# Side-chain replacements in a nanobody against a Shapirobacteria nucleotidyl transferase domain protein

A loop leucine, next to a phenylalanine and just past a lysine-bearing helix, marks the site on this target, a polymerase nucleotidyl transferase domain-containing protein from Candidatus Shapirobacteria. All structures here are computed, and every statement about binding comes from a predicted interface rather than a measurement.

Target sequence: MSPNNYYQTLRRFADEIGKHGISIQAMYFFGSRAKGDEKQSSDMDVCVVSPDFSGDRVEDLKQLYKLAGHISLFIEPHSFLPEEFDDKYNFLAQEIKRTGIKII

Starting nanobody (VHH): QVQLQESGGGLVQAGGSLRLSCAASGSSFSFKAAGWYRQAPGKEREFVAAILGEDLIDYADSVKGRFTISRDNAKNTVYLQMNSLKPEDTAVYYCAVLIVGRGSEGYWGQGTQVTVSS

A model of the two together, with the target as the first chain:
Amino acid sequence: MSPNNYYQTLRRFADEIGKHGISIQAMYFFGSRAKGDEKQSSDMDVCVVSPDFSGDRVEDLKQLYKLAGHISLFIEPHSFLPEEFDDKYNFLAQEIKRTGIKII
Amino acid sequence: QVQLQESGGGLVQAGGSLRLSCAASGSSFSFKAAGWYRQAPGKEREFVAAILGEDLIDYADSVKGRFTISRDNAKNTVYLQMNSLKPEDTAVYYCAVLIVGRGSEGYWGQGTQVTVSS
């Protein structure tokens, strides 16, 4: 998959999220594909930061999986509230900020 | 390496039914997610139906109530039952699967033509 394909795919995902009333504070593409680890068949790990998530992890992820599926089955979404993403003790959030590609 | 074989497309009159199949070949694996997308000439590929994660099922509004996605894990096959077909359902239908391996691996089928005549 070319780099342009992931960017276009994730911009479409962002548009879909916005159409459903979830404002995106930040979106990052991360994980092995974002690092260029040559696993072309791997899904795309995508961090979505929004104050509009309910805070119920199960419900927020269900909604994101449905919206991602409107674009591609190969998007693996991860929901973050802003306070979770800004938490310096949240290992995953810190790794995403350090190694991820900011889409929004 | 996984190969996907779609089947069940064809020509059908409006109001009719078709059942699409997507069989995955290869050694033992399980589906993490599976879905159907379609593309009409001159249009972007659009979502039809998916089984996501742990049995979360979603449908495009345009097919809800008419189409049913299902899977048979023993046969490594995903199905799309299409009832009450309309001319606007005419498209090439693509199967997509995400399988469990070392990391998730995603595959697209080659597509099967569905043509609904009025």
């Amino acid at each position: 998959m070319s780099p342009n394909n992931y960017y276009q795919t994730l911009r479409r995902f962002a548009d879909e999220i916005g159409k459903h009333g979830i404002s995106i504070q930040a979106m990052y593409f991360f994980g092995s594909r974002a690092k260029g680890d040559e696993k072309q068949s791997s899904d795309m790990d995508v961090c979505v930061v929004s104050p509009d998530f309910s805070g119920d992890r199960v419900e927020d992820l269900k909604q994101l999986y449905k919206l991602a599926g409107h674009i591609s089955l190969f998007i693996e979404p991860h929901s973050f509230l802003p306070e979770e993403f800004d938490d310096k003790y949240n290992f995953l959030a810190q790794e995403i900020k350090r190694t991820g590609i900011k889409i929004i | 390496q996984v190969q996907l074989q779609e089947s069940g497309g064809g020509l059908v009159q409006a109001g009719g039914s078709l059942r699409l199949s997507c069989a995955a070949s290869g050694s033992s694996f399980s589906f993490k997610a599976a879905g159907w997308y379609r593309q009409a000439p001159g249009k972007e590929r659009e979502f039809v139906a998916a089984i996501l994660g742990e049995d979360l099922i979603d449908y495009a509004d345009s097919v809800k109530g008419r189409f049913t996605i299902s899977r048979d894990n023993a046969k490594n096959t995903v199905y799309l039952q299409m009832n009450s077909l309309k001319p606007e359902d005419t498209a090439v239908y693509y199967c997509a699967v995400l399988i469990v391996g070392r990391g998730s691996e995603g595959y697209w089928g080659q597509g099967t033509q569905v043509t609904v005549s009025s």

Numbering is sequential along each chain, not by an antibody scheme. The leucine is target Leu73, against which the nanobody sets framework Tyr37 and CDR3 Ala96. Replacements are always in the nanobody, and each mutant is built on and compared with the running best, initially the starting design.

## Leu98Phe

Leu98, in CDR3, only grazes target Asp43, Leu73 and Phe74. With Leu98Phe, predicted binding goes down. The ring packs on Asp43 and Phe74, but binder Ser104 stops packing on Asp43, suggesting that the added bulk disturbs its neighbour.

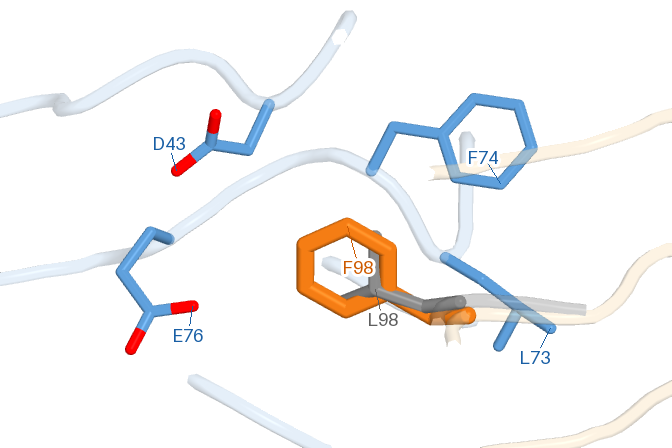
Leu98Phe near target Asp43, Leu73, Phe74 and Glu76, with the old side chain gray, the new one orange and target residues blue. Only one of the repeated predictions is pictured each time, with dashes for its possible hydrogen bonds; only those that persist from model to model count as bonds in the text.

## Ala96Leu/Gly106Val

In CDR3, Ala96 packs on target Leu73, and Gly106 forms a backbone-to-backbone hydrogen bond with target Ser41. The mutant is predicted to perform far worse than the running best. It cannot be placed reliably on the target. Either position may lack room for a branched side chain.

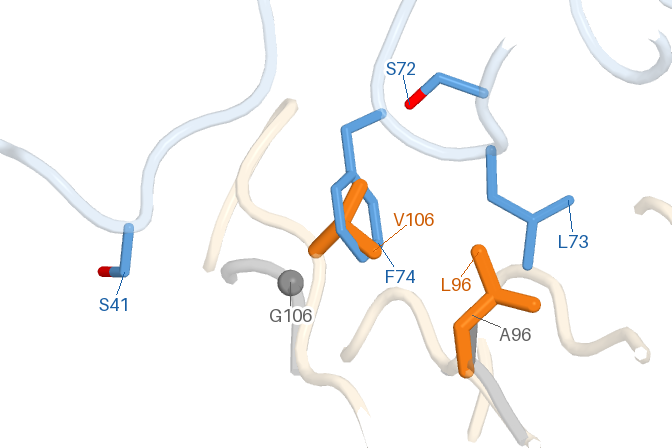
Ala96Leu/Gly106Val laid onto the earlier design's pose, beside target Ser41, Ser72, Leu73 and Phe74.

## Asp58Leu/Ser104Phe

Asp58, in CDR2, lies against target Lys66 and hydrogen-bonds to His70, while CDR3 Ser104 packs on target Asp43 and pairs with its backbone. Modelled binding deteriorates. Leu58 keeps only the Lys66 contact, Phe104 trades Asp43 for a backbone hydrogen bond to Ser41, and binder Lys32 loses its salt bridge to target Glu76. New framework contacts with target Ile71 and Arg12 apparently do not offset these polar losses.

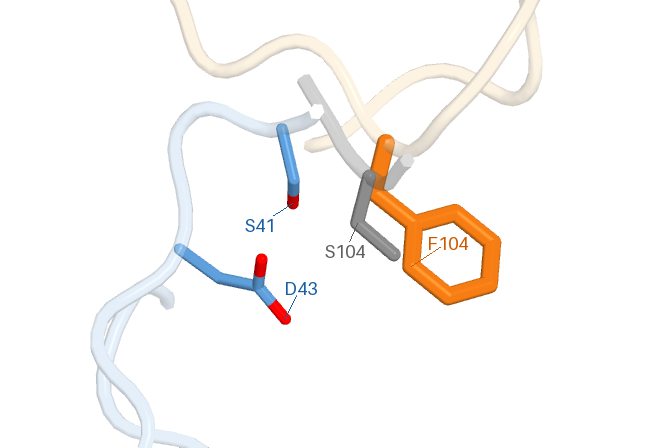
Ser104Phe with target Ser41 and Asp43.

## Ala33Ser/Ser104Asn

Ala33, in CDR1, brushes target Leu73, and Ser104 sits against target Asp43. In the model, binding rises with this pair. Ser33 packs on Leu73, Asn104 packs on and hydrogen-bonds to Asp43, and binder Leu52 gains contact with target Tyr65. An amide is a natural partner for a carboxylate, though neither replacement can be credited separately. Both are carried forward.

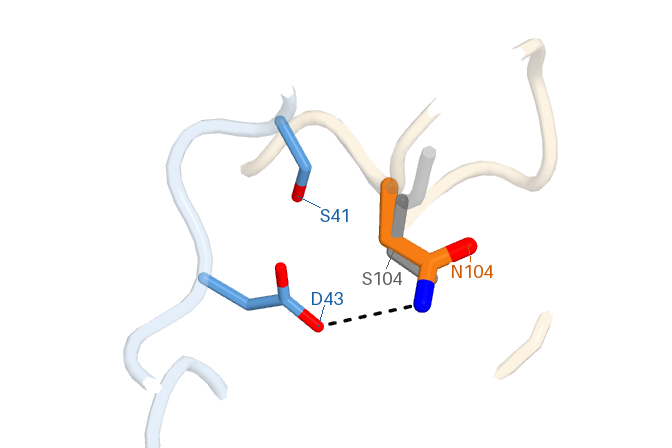
Ser104Asn with target Ser41 and Asp43.

## Glu105Tyr

Glu105, in CDR3, makes only slight contact with target Ser41. The computed verdict on Glu105Tyr is a loss. The tyrosine skims the target loop from Lys39 to Ser42 without settling on it, and these faint contacts do not explain the decline.

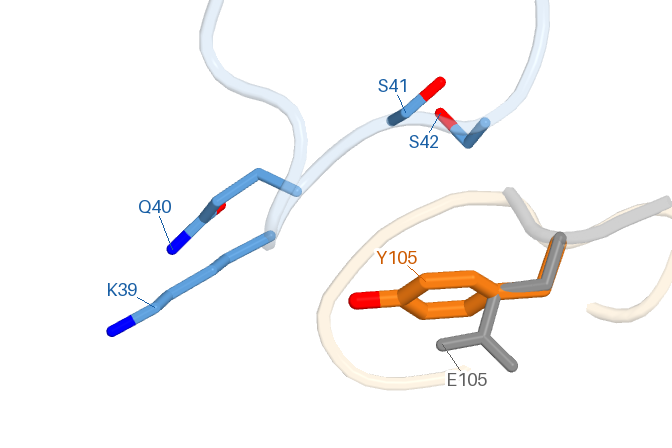
Glu105Tyr beside target Lys39, Gln40, Ser41 and Ser42.

## Leu56Tyr

Leu56, in CDR2, rests on Lys62 and Lys66 of the target helix. With Leu56Tyr in place, the binder is predicted to fall far short of the running best. Tyr56 hardly reaches Lys66 and binder Leu52 leaves Tyr65 and Lys66, while framework Glu44 and Arg45 engage target Arg12. Leucine probably fits the hydrocarbon stems of the lysines in a way the ring cannot.

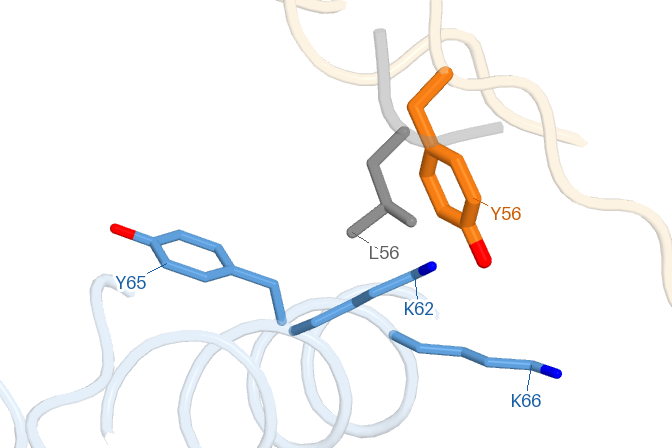
Leu56Tyr with target Lys62, Tyr65 and Lys66.

## Leu52Phe

Leu52, also in CDR2, packs on target Tyr65 and Lys66. Predicted binding goes up with Leu52Phe. The ring retains both partners and extends to Gly69 and Leu73, plausibly filling space left open by the helix glycine. This mutant becomes the running best.

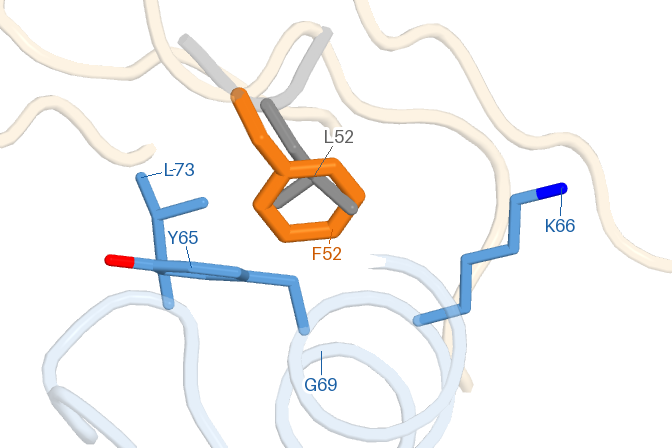
Leu52Phe with target Tyr65, Lys66, Gly69 and Leu73.

## Ser30Thr

Ser30, in CDR1, has no persistent contact with the target. The Ser30Thr form performs on a par with the running best in the prediction. Threonine also stays clear of the target, so its extra methyl probably has nothing to act on. It is not retained.

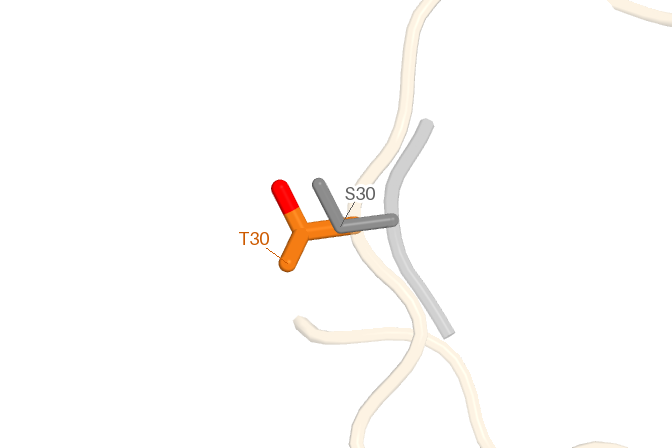
Ser30Thr, with no target residue near enough to be drawn.

## Glu105Tyr revisited

In the current running best, Glu105 packs on target Lys39 and forms a salt bridge with it. Modelled binding deteriorates with the replacement. Tyr105 lies along Lys39, Gln40 and Ser41 but cannot supply the charge. Binder Asn104 loses its backbone pairing with Asp43, and Gly106 shifts from Ser41 to Ser42. These losses may contribute, although tyrosine also fared worse when there was no salt bridge to lose.

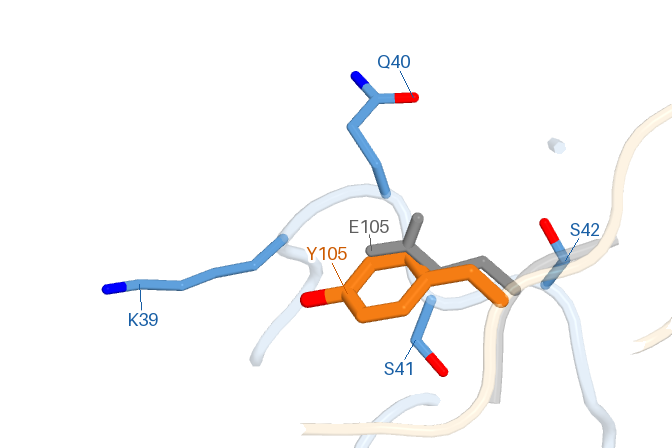
Glu105Tyr with target Lys39, Gln40, Ser41 and Ser42.

## Tyr107Val

Tyr107, in CDR3, lies at the fringe of target Phe74. On replacing it with valine, binding holds steady in the model. Val107 is equally marginal, suggesting that the ring contributes little. The running best is unchanged.

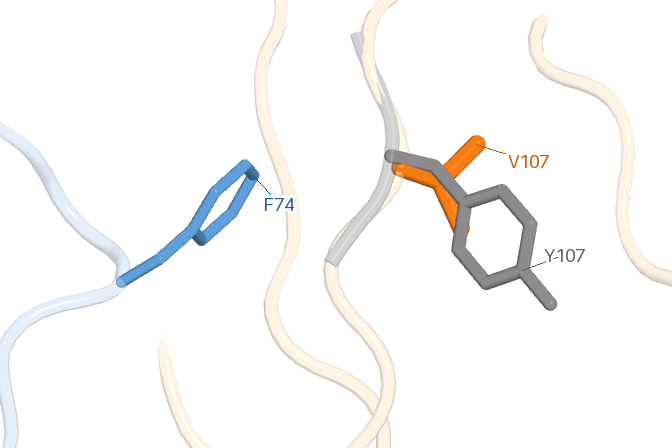
Tyr107Val near target Phe74.

## Ser30Thr/Ala34Ser

In CDR1, Ser30 stands away from the target and Ala34 grazes target Leu73. The computed verdict is neutral. Thr30 and Ser34 leave these contacts as they were, consistent with conservative changes at peripheral positions. Neither is kept.

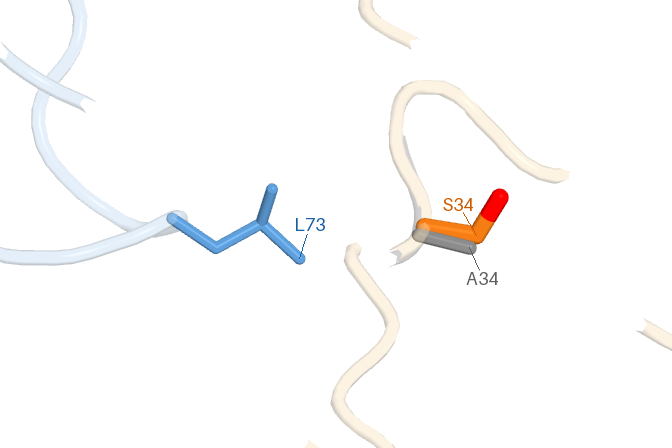
Ala34Ser near target Leu73.

## Arg102Gly/Glu105Tyr

In CDR3, Arg102 has no lasting target partner, whereas Glu105 pairs with target Lys39. With both replaced, the binder is expected to underperform the running best. Gly102 brushes Gln40, and Tyr105 packs on Gln40 and hydrogen-bonds to the Lys39 backbone. Binder Asn104 and Gly106 again exchange their backbone partners, so the glycine does not appear to relieve the tyrosine's effect.

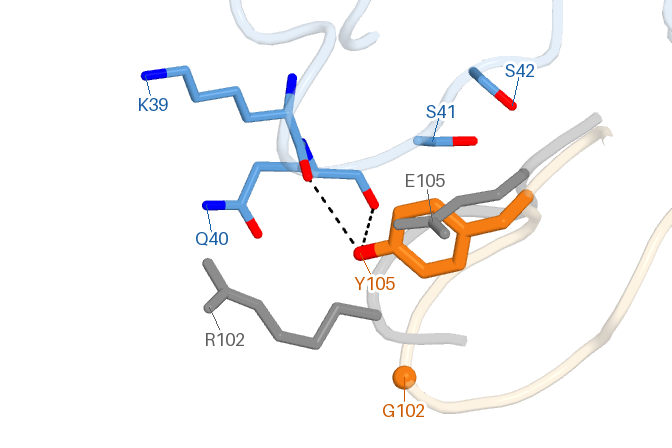
Arg102Gly/Glu105Tyr with target Lys39, Gln40, Ser41 and Ser42.

## Gly53Pro/Glu105Tyr

Gly53, in CDR2, makes no steady target contact, and Glu105 holds the salt bridge to target Lys39. Predicted binding stays level. Pro53 packs on target Tyr65, and Tyr105 on Gln40 and Ser41, this time with the neighbouring backbone bonds intact. Proline may offset the cost of tyrosine, but it is not tested alone, and the pair is not adopted.

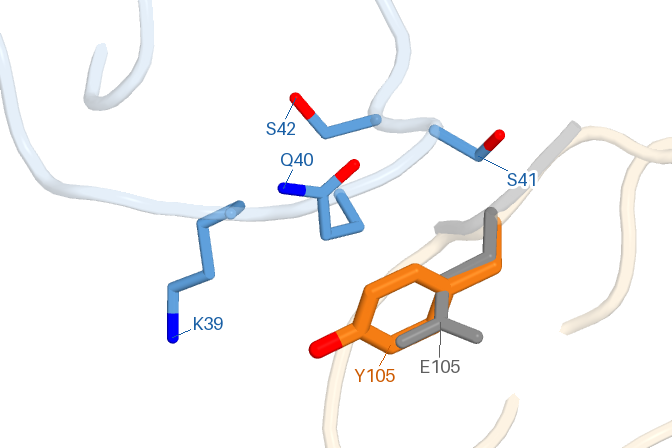
Glu105Tyr alongside target Lys39, Gln40, Ser41 and Ser42.

## Ala34Pro/Phe52Tyr

Ala34 is in light contact with target Leu73, and Phe52 spans target Tyr65, Lys66, Gly69 and Leu73. This form is predicted to perform far worse than the running best. Both new residues keep those partners, binder Ala96 loses target Phe74, and Glu105 gains Ser41, changes too small to explain the decline. Proline may distort the backbone, or the tyrosine hydroxyl may be poorly accommodated.

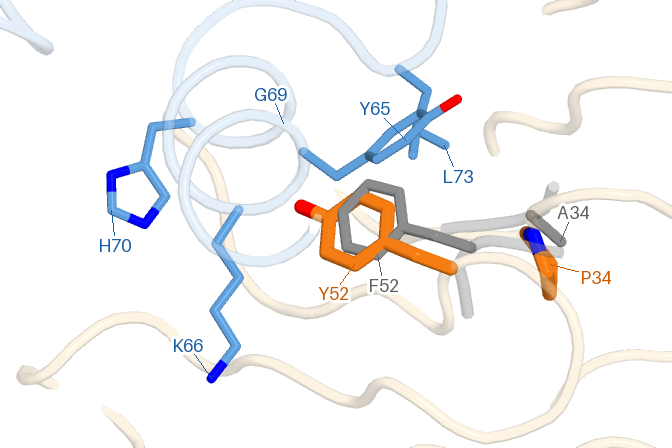
Ala34Pro/Phe52Tyr with target Tyr65, Lys66, Gly69, His70 and Leu73.

## Ala34Pro/Phe52Arg

The same two residues are replaced, Ala34 at the edge of target Leu73 and Phe52 against the target helix. Modelled binding deteriorates sharply, and no dependable pose emerges. Arginine would bring positive charge close to target Lys66, but the proline shared with the previous mutant could also be responsible.

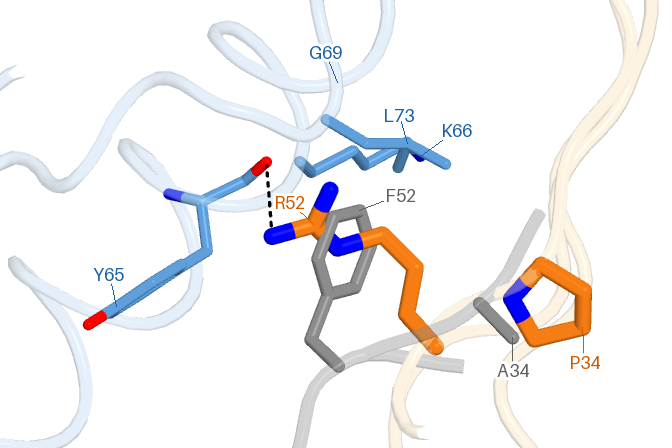
Ala34Pro/Phe52Arg near target Tyr65, Lys66, Gly69 and Leu73.

## Ser33Arg/Asn104Phe

Ser33 packs on target Leu73, while Asn104 holds target Asp43 through packing and hydrogen bonds, backbone pairing included. In the model, binding drops. Arg33 reaches target Tyr65, Leu73 and the Ile75 backbone, and forms a salt bridge with Glu76. Phe104 still packs on Asp43 but hydrogen-bonds to Ser41 and Ser42 instead, while binder Ala96 loses Phe74 and Leu98 loses Asp43. The disruption around Asp43 may outweigh what arginine adds.

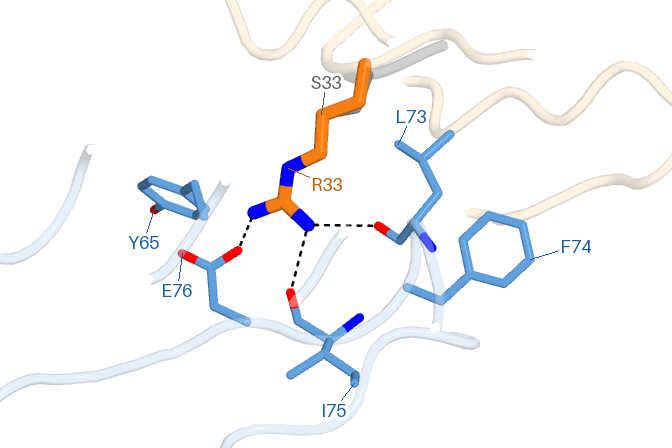
Ser33Arg with target Tyr65, Leu73, Phe74, Ile75 and Glu76.

## Leu56Ser

Leu56 lies across target Lys62 and Lys66. The computed verdict on Leu56Ser is a large loss. Serine makes no stable contact, binder Phe52 comes off Tyr65 and Lys66, and Leu98 comes off Asp43, while framework Glu44 again pairs with target Arg12. Since both a larger and a smaller residue loosen CDR2, leucine seems to anchor this loop on the helix.

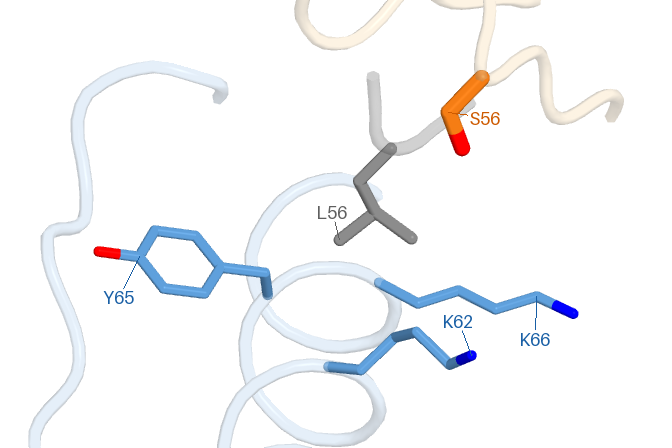
Leu56Ser with target Lys62, Tyr65 and Lys66.

## Gly53Ile/Asn104Lys

Gly53 has no regular target partner, and Asn104 hydrogen-bonds to target Asp43. With this pair in place, the binder is expected to underperform the running best. Ile53 packs on target Tyr65, and Lys104 forms salt bridges with Asp43 and Glu76, but its backbone bond moves from Asp43 to Ser41. That shift, or backbone strain from removing the glycine, could outweigh the charge pairing.

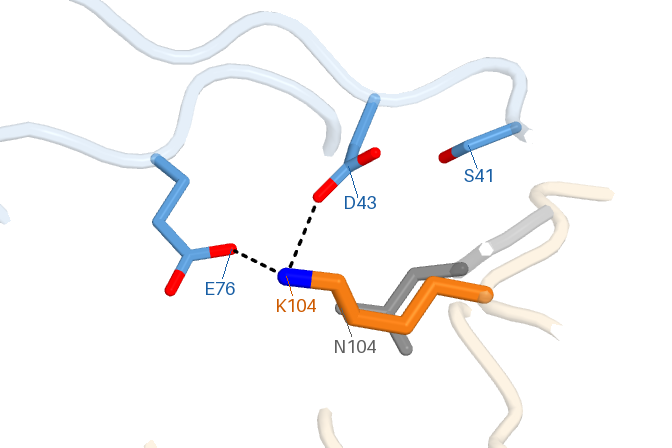
Asn104Lys with target Ser41, Asp43 and Glu76.

## Val97Ile/Leu98Trp

In CDR3, Val97 grazes target Leu73 and Phe74, and Leu98 now packs on target Asp43. Predicted binding goes down steeply. Ile97 remains marginal and Trp98 packs on Asp43 and Phe74, but binder Asn104 loses its hydrogen bonds to Asp43 and Ala96 loses Phe74. As with Leu98Phe, a ring seems to crowd position 104, although a contribution from Ile97 cannot be excluded.

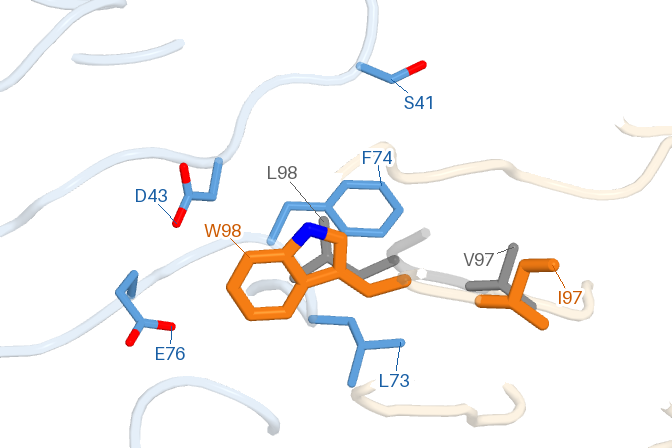
Val97Ile/Leu98Trp with target Ser41, Asp43, Leu73, Phe74 and Glu76.

## The final design

The best design overall carries Ala33Ser/Leu52Phe/Ser104Asn. It is predicted to bind far better than the starting nanobody, with moderate confidence in the modelled interface.

Final sequence: QVQLQESGGGLVQAGGSLRLSCAASGSSFSFKSAGWYRQAPGKEREFVAAIFGEDLIDYADSVKGRFTISRDNAKNTVYLQMNSLKPEDTAVYYCAVLIVGRGNEGYWGQGTQVTVSS

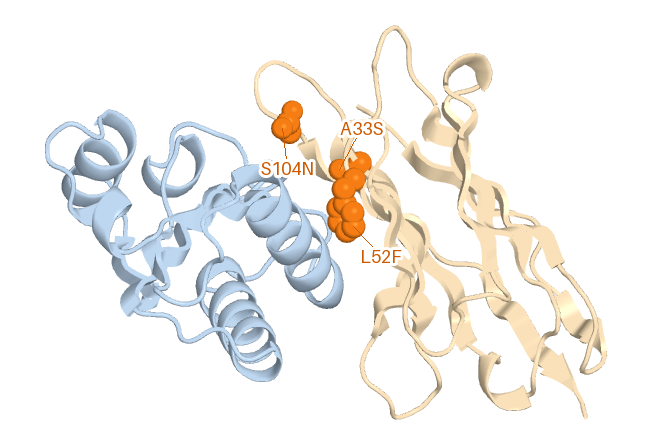
The final complex, with the target pale blue, the nanobody pale orange and the side chains that differ from the start as orange spheres.

## What the target wants from a binder

At the target helix, the predictions favor hydrophobic side chains of matched shape: Leu56 on Lys62 and Lys66, and Phe52 reaching from Tyr65 and Lys66 over Gly69 to Leu73. These are the best-supported preferences, because single replacements isolate them. Target Leu73 and Phe74 are enclosed by the binder's small Ser33 and Ala96 and aromatic Tyr37 and Trp108, with framework Phe47 on target Gly69 and His70.

Along the target loop from Lys39 to Asp43, the predictions favor polar partners and preserved backbone pairing: Asn104 with Asp43, Glu105 with Lys39, and Gly106 with Ser41. Nearby, binder Lys32 pairs with target Glu76. Binder positions 30 and 107 tolerate the replacements tried.

The predictions disfavor an aromatic ring at binder position 98, tyrosine or serine at 56, and usually tyrosine at 105. On evidence from combined replacements only, they also disfavor phenylalanine or lysine at 104, proline at 34 with tyrosine or arginine at 52, and added bulk at 96 and 106. Across the series, new contacts seldom improve predicted binding when existing ones are displaced to make them.